The target is a bacterial two-component system response regulator.

Target sequence: MGNSLDQVVLLLAEDDDDDYFITVDALKEIGLDQCVRRVKDGEDLMNYLLHNPPYESPDSSPVPDLIFLDLNMPKKDGREALKEIKANESLKKIPIIIFTTSNSPDDIASTYKYGANSYIQKPDSFDQFISLFQTVQNYWLDKVKLPTSKN

Starting binder sequence: SMKEILLGLAIVFRILAIIVHEKDPDKKEEVKKFIEAGNALLSKAFGEEFDLDFLNEEDREQLREIYLKAGMPEEAADDHVEDLKEVAEELQ

Computed backbone of the complex, before any changes:
């Protein structure tokens, strides 16, 4: 038994395969990569959350503990999905992290207004992604900064 | 900016701490690691040490102000900080 967090369900709404794989790689550094489920557009996201086909089985659509939501997705974009989720009494408690390329002040303000819990602009460069991953890795592995260690 | 990205990610780690604490109260060490990661991300964002103690009212108010500056609505910031206080109380 290696993963003590295997009951956590992270739902990643992301249509870009490269962004998906990068995000899963970052989650792997903190032991959460096996917790990830993916939907590729806002329509698929709502079908997952509402247990519409093809997500009728409880095993195919476990209730997420946290949603990472890209705003720019096909069919139903993330802005519309956010409004629908937060208007639904059964779904609105699920924390939603906006993780998107948009840095629009209107997008930031409106997503918080509709109940997003955080807004993270995807890094602009590969170097910034690497720096972010290294910061998370160092603290999670306790190699560089171990809190309260007095050795 | 990298500062804003680090702040957003610090919020994610705080939310993860709350989630894991609620789903499995026996996972105290994992919850502590998420809390510590959130503090570390804040420290990197501001270039100074943040070791926030959620049992301390002044530290909770400092965190609340950070959230408001990041754009979090007041009610959401209040709820989030209160959830962290409850987690910290149960980790003792």
């Amino acid at each position: 038994m290696g993963n003590s967090l295997d009951q956590v369900v992270l739902l990643l709404a992301e249509d870009d395969d490269d962004d998906y794989f990068i995000t899963v790689d970052a989650l792997k550094e903190i032991g959460l990569d096996q917790c990830v489920r993916r939907v590729k557009d806002g329509e698929d996201l709502m079908n997952y959350l509402l247990h519409n086909p093809p997500y009728e089985s409880p095993d195919s659509s476990p209730v997420p503990d946290l949603i990472f939501l890209d705003l720019n997705m096909p069919k139903k974009d993330g802005r519309e999905a956010l409004k629908e989720i937060k208007a639904n009494e059964s779904l609105k408690k699920i924390p939603i992290i906006i993780f998107t390329t948009s840095n629009s002040p209107d997008d930031i303000a409106s997503t918080y207004k509709y109940g997003a819990n955080s807004y993270i602009q995807k890094p602009d460069s590969f170097d910034q992604f690497i720096s972010l991953f290294q910061t998370v890795q160092n603290y999670w592995l306790d190699k560089v900064k171990l809190p309260t260690s007095k050795n | 900016s990298m500062k804003e990205i680090l702040l957003g990610l610090a919020i994610v780690f705080r939310i993860l701490a709350i989630i894991v604490h609620e789903k499995d109260p026996d996972k105290k060490e994992e919850v502590k690691k998420f809390i510590e990661a959130g503090n570390a991300l804040l420290s990197k964002a501001f270039g100074e040490e943040f070791d926030l103690d959620f049992l301390n009212e002044e530290d909770r108010e400092q965190l609340r102000e950070i959230y408001l500056k990041a754009g979090m609505p007041e009610e959401a910031a209040d709820d989030h900080v209160e959830d962290l206080k409850e987690v910290a109380e149960e980790l003792q």

All structures and effects on binding described here come from computer prediction, not from laboratory measurement.

The binder's Leu9, in helix 1, packs against target Leu132, while Leu41, in helix 2, grazes target Thr135. Does swapping both, as L9K and L41K, make a better binder? No, it is predicted to be far poorer, and the starting design remains the parent sequence, the best so far. The model cannot place this variant confidently on the target. Two new charges beside a largely nonpolar surface may be too costly, though neither swap can be singled out.

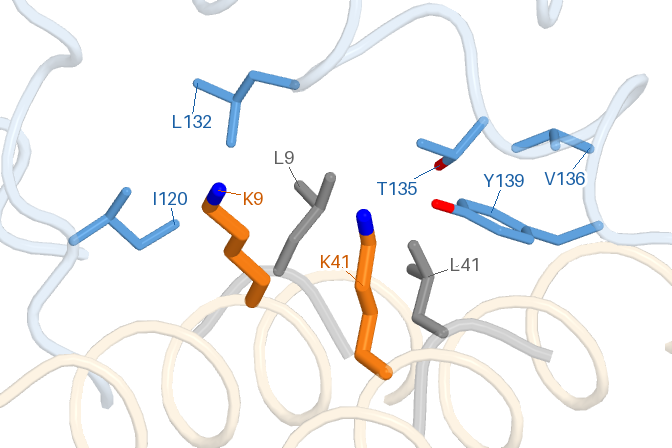
L9K and L41K near target Leu132, Thr135 and Tyr139, with old side chains gray, new ones orange and target residues blue. Here and below, any dashes link polar atoms that lie close in one sampled model; some don't hold up in repeat predictions, and the text doesn't count them.

Is L9R alone, replacing the same leucine against target Leu132, harmful or helpful? It is roughly neutral in the prediction and is not kept. Arg9 packs against Leu132 and hydrogen-bonds to its backbone. The binder shifts, gaining contacts with target Ile120, Phe133 and Thr135 while losing others, including Phe13's with target Val136. Arginine's long stem can apparently stand in for leucine, so a positive charge here is not ruled out.

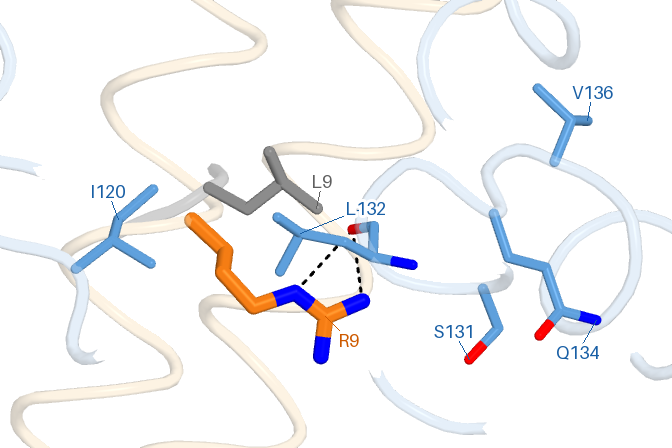
L9R near target Ile120, Leu132 and Val136.

Ala40, in the binder's helix 2, rests against target Tyr139. Would A40P be a step backward? Yes, predicted binding worsens greatly, and the parent sequence stands. No reliable bound arrangement emerges. Proline lacks the backbone amide hydrogen that a helix needs, so it probably distorts helix 2 where it meets the target.

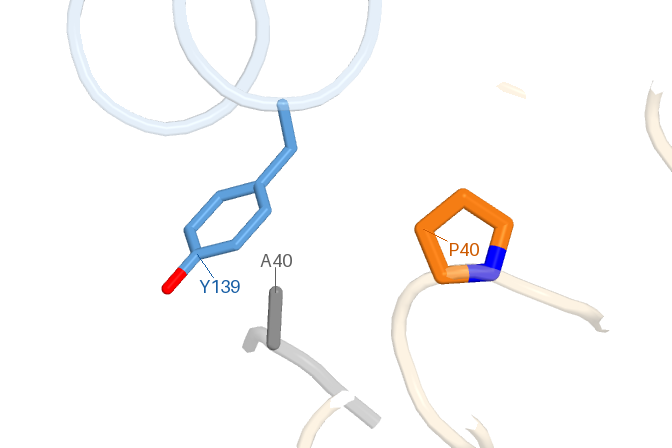
A40P laid onto the earlier design's pose, beside target Tyr139.

Ala76, in the binder's helix 4, makes no steady contact with the target. Is A76V bad news for binding? No, the prediction is good news, and this variant becomes the parent sequence. Val76 packs against target Asn117, as the binder's Ile15 now does too. The two extra methyl groups likely bridge a gap to this target loop that alanine is too short to cross.

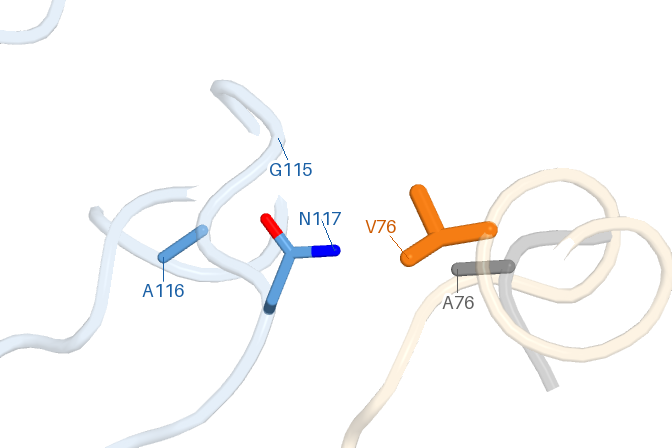
A76V beside target Gly115, Ala116 and Asn117.

The binder's Ala37, in helix 2, also lacks a steady target contact. What happens if we go with A37I? Predicted binding is roughly unchanged, so alanine stays. Ile37 reaches target Tyr139 and Trp140, but the binder's Phe34 loses its contact with target Leu32. The added bulk may simply trade one patch of nonpolar packing for another.

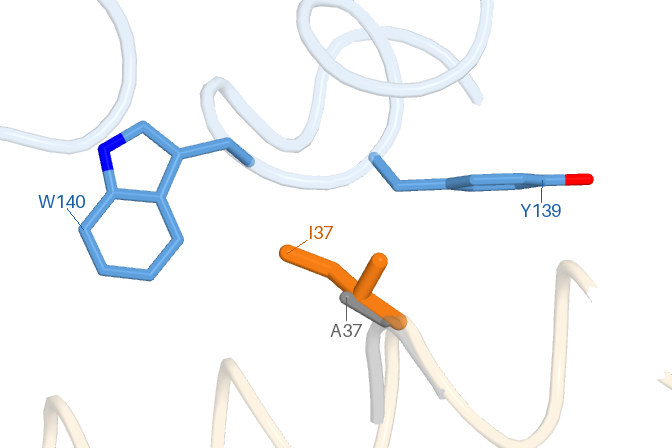
A37I beside target Tyr139 and Trp140.

Ile11, in the binder's helix 1, lies against target Ser118. Would the I11V variant be preferred over the parent sequence? No, neither is predicted to bind better, and the swap is left behind. Valine still packs on Ser118, which suggests that isoleucine's extra carbon adds little against this small strand residue.

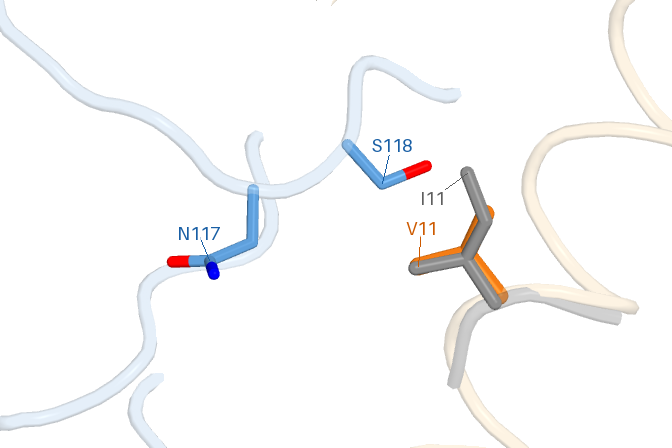
I11V beside target Asn117 and Ser118.

The binder's Leu16, in helix 1, contacts target Leu32, and Lys44, in helix 2, contacts target Thr135. Is a version with L16V and K44R the better binder? No, it is computed to be much poorer, and both swaps are dropped. Val16 still touches Leu32, while Arg44 packs on and hydrogen-bonds to target Tyr139. These contacts do not explain the decline. Valine is shorter and less comfortable in a helix than leucine, but either swap could be responsible.

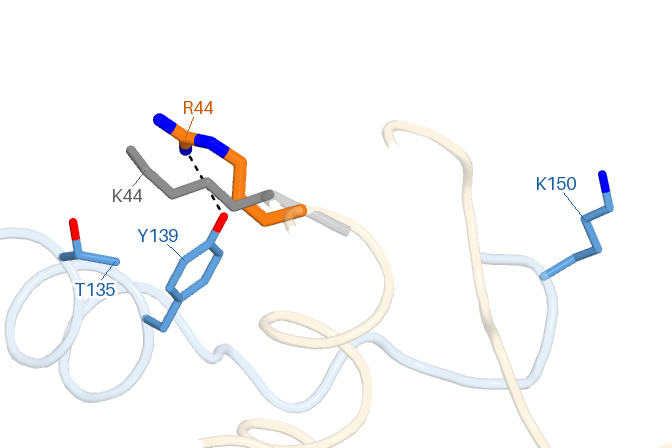
K44R near target Thr135, Tyr139 and Lys150.

Phe34, in the binder's helix 2, sits among target Leu5, Leu32 and Trp140. Does F34A, paired with K44R at the lysine touching target Thr135, harm or help the complex? The model finds it very harmful, so the parent sequence is retained. Ala34 only brushes Trp140, Arg44 stays on Thr135, and the binder's Val76 loses target Asn117. Removing the ring plausibly leaves a hollow in a hydrophobic cluster. However, K44R appears in both this variant and the previous one, so it may share the blame.

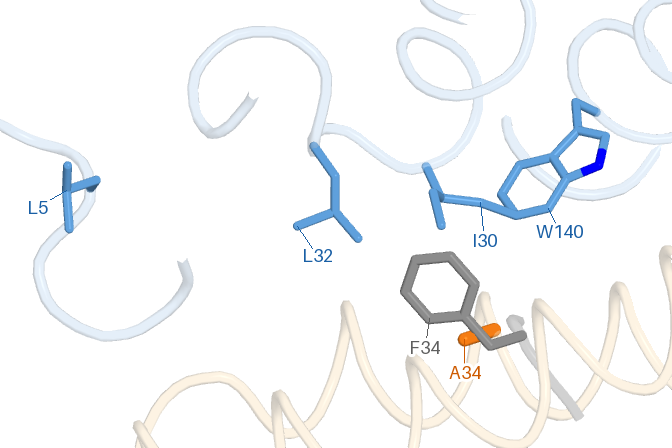
F34A among target Leu5, Ile30, Leu32 and Trp140.

The binder's Lys23, in helix 1, forms a salt bridge with target Asp65, and Gly71, in a loop, lightly touches target Tyr112. Would K23R with G71D be a step backward? Yes, a large one in the prediction, and neither swap is kept. The model finds no convincing way to seat the binder. Arginine preserves the charge but has a broader tip, and aspartate may strain a loop that relies on glycine's flexibility. The two effects cannot be separated here.

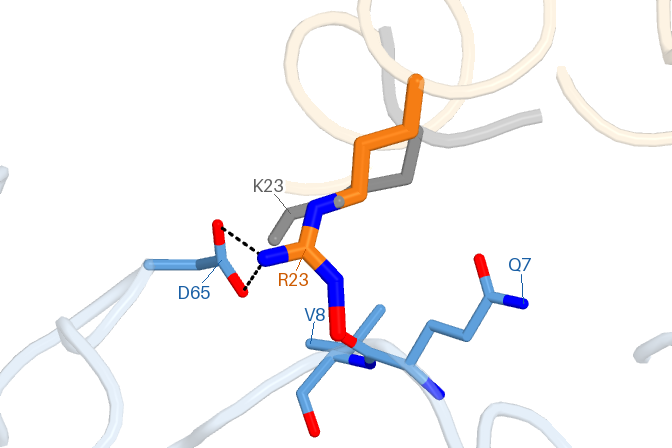
K23R near target Gln7, Val8 and Asp65.

In the binder's helix 1, Leu9 packs against target Ile120 and Leu132, and Phe13 against target Ile30 and Val136. Are L9Y and F13L together bad news? Yes, expected binding is much weaker, and the parent sequence is unchanged. Tyr9 keeps both partners, and the binder's Ala37 picks up target Tyr139, but Leu13 loses Val136 and hardly reaches Ile30. Leucine may be too small to fill the ring's place, although crowding by tyrosine could also contribute.

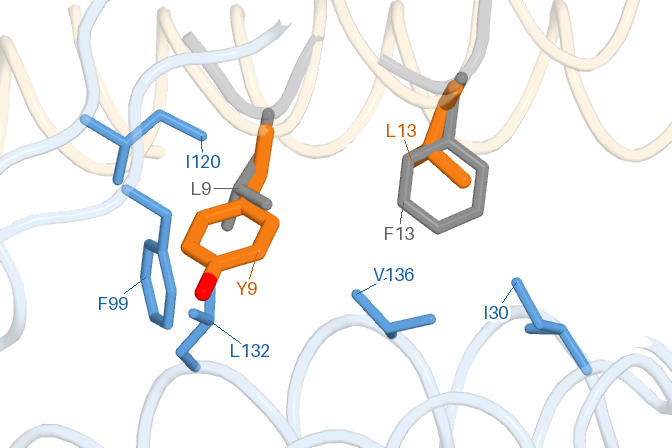
L9Y and F13L near target Ile30, Ile120, Leu132 and Val136.

Ile5, in the binder's helix 1, only skims target Ile120, Gln121 and Leu132, while Glu48, in a loop, has no steady partner. What happens with I5L and E48K? Predicted binding improves, and both swaps join A76V in the parent sequence. The new leucine packs against target Phe129 and Leu132, and Lys48 still makes no steady contact. The binder's Leu9 gains target Phe129 and Phe133, and Lys33 gains a backbone hydrogen bond with target Trp140, though Phe34 and Lys44 lose target Leu32 and Thr135, respectively. Leucine's shape may suit this nonpolar patch better, but the charge reversal could matter too.

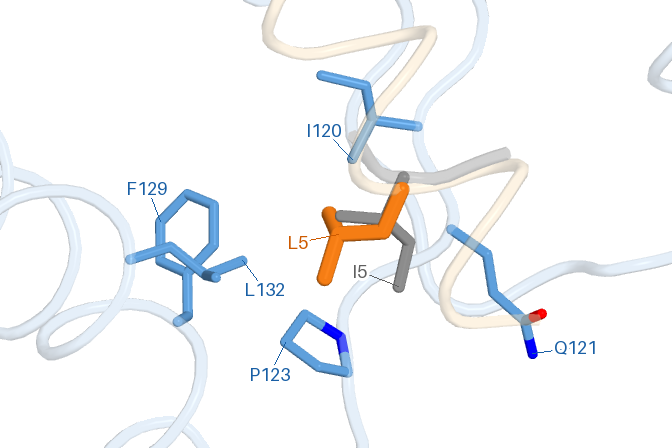
I5L near target Ile120, Phe129 and Leu132.

Lys27, in a binder loop, leans on target Ser4. Would K27N be preferred for engaging the target? No, the model favors neither version, so lysine stays. Asn27 hydrogen-bonds to Ser4, and the binder's Lys23 now packs on target Gln7. A hydrogen bond at an exposed edge competes with water, which may be why it brings no clear gain.

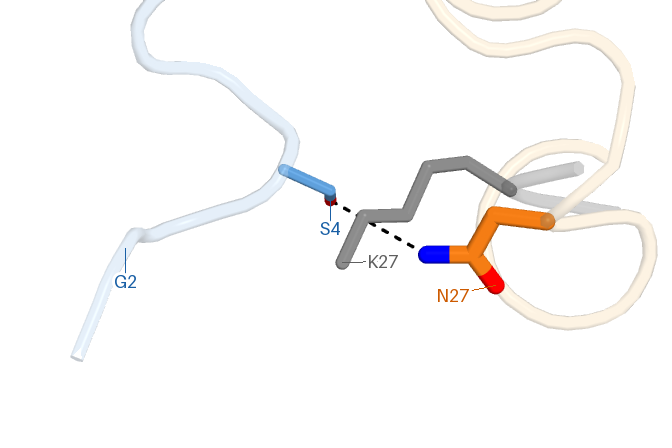
K27N beside target Gly2 and Ser4.

The binder's Asp24, in the same loop, just brushes target Ser4, as Lys44 in helix 2 does target Leu132. Do D24N and K44E make a better binder? No, variant and parent sequence are predicted to be on par, and the swaps are set aside. Asn24 packs on target Leu5, while Glu44 has no steady contact. The binder's Lys23 adds packing on target Gln7 and Asp65, and Phe34 regains target Leu32. Neither original charge seems essential, unless the two changes offset each other.

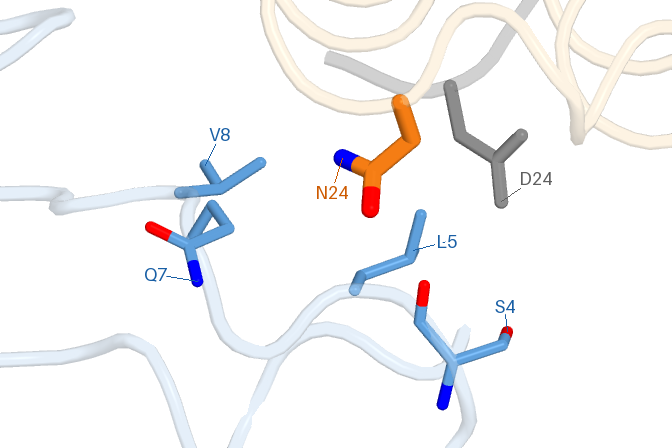
D24N near target Ser4, Leu5 and Gln7.

The binder's loop residues Lys27 and Pro73 rest against target Ser4 and Tyr112, respectively. Is K27N combined with P73S harmful or helpful? It is computed to be helpful, and both swaps enter the parent sequence. Asn27 again hydrogen-bonds to Ser4 and Lys23 again reaches target Gln7, while Ser73 keeps only faint contact with Tyr112. Since K27N alone is neutral, the gain points to P73S, by itself or in combination. The contacts do not show why, though serine might let the loop relax.

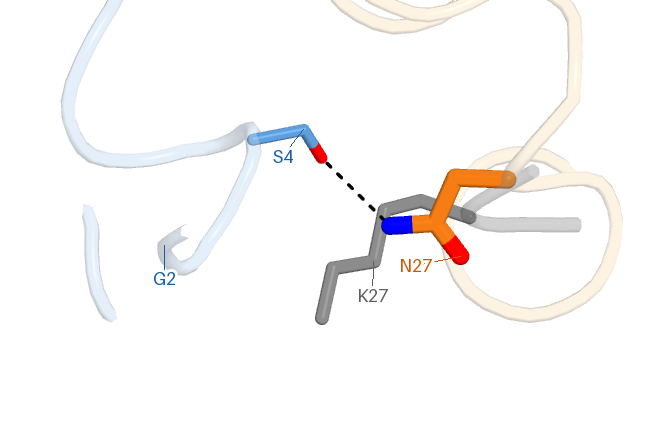
K27N beside target Gly2 and Ser4.

The binder's Lys23 touches target Gln7 and forms a salt bridge with Asp65, while Phe34 packs on target Leu5 and Trp140. Would K23H with F34H be a step backward? Yes, modelled binding worsens sharply, and both swaps are discarded. His23 contacts target Val8 and hydrogen-bonds to Asp65, but the salt bridge is gone, and His34 scarcely touches Trp140. Histidine is mostly uncharged yet polar, so it probably replaces neither lysine's charge nor phenylalanine's hydrophobic ring. Either loss could dominate.

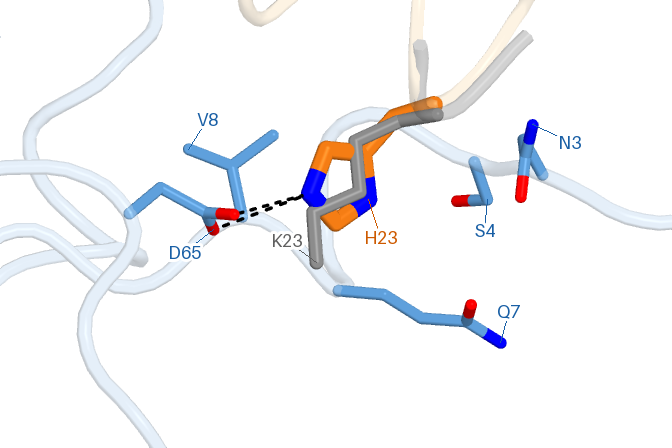
K23H near target Gln7, Val8 and Asp65.

The best design overall carries I5L, K27N, E48K, P73S and A76V. It has a confidently modelled interface and is predicted to bind far better than the starting design.

Final binder sequence: SMKELLLGLAIVFRILAIIVHEKDPDNKEEVKKFIEAGNALLSKAFGKEFDLDFLNEEDREQLREIYLKAGMSEEVADDHVEDLKEVAEELQ

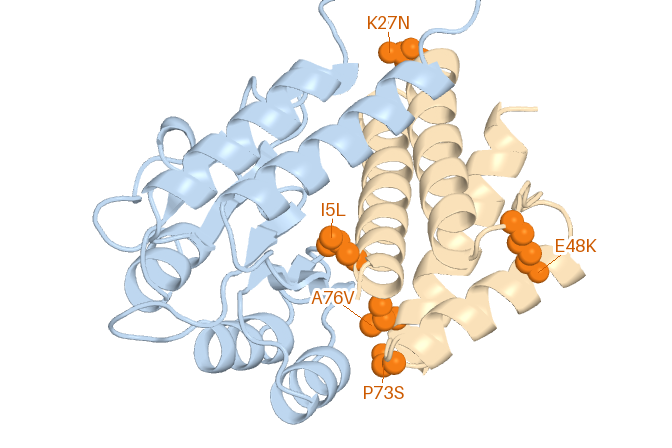
The final complex, with the target pale blue, the binder pale orange and side chains that differ from the start shown as orange spheres.

For this target, the predictions favor a largely hydrophobic face on the binder's helix 1. Leu5 and Leu9 cover target Leu132, Val12 meets target Phe68 and Ile97, Phe13 meets target Ile30, Val136 and Trp140, and Leu16 meets target Leu32. Gly8 makes a backbone hydrogen bond to target Ser118. On helix 2, the preference is for Phe34 against target Leu5 and Trp140, with helix-friendly Ala40 at target Tyr139. Around this core, the model favors the binder's Lys23 opposite target Asp65, Val76 reaching target Gly115 and Asn117, and Ser73 together with Asn27.

Binder positions 11 and 37 accept modest changes in nonpolar size, and position 9 tolerates arginine. The clearest thing to avoid is proline at 40. Smaller or more polar residues at 13, 16 and 34, replacements for Lys23, arginine at 44, aspartate at 71, tyrosine at 9 and lysines at 9 and 41 also warrant caution, although each is predicted to fare badly only as part of a pair.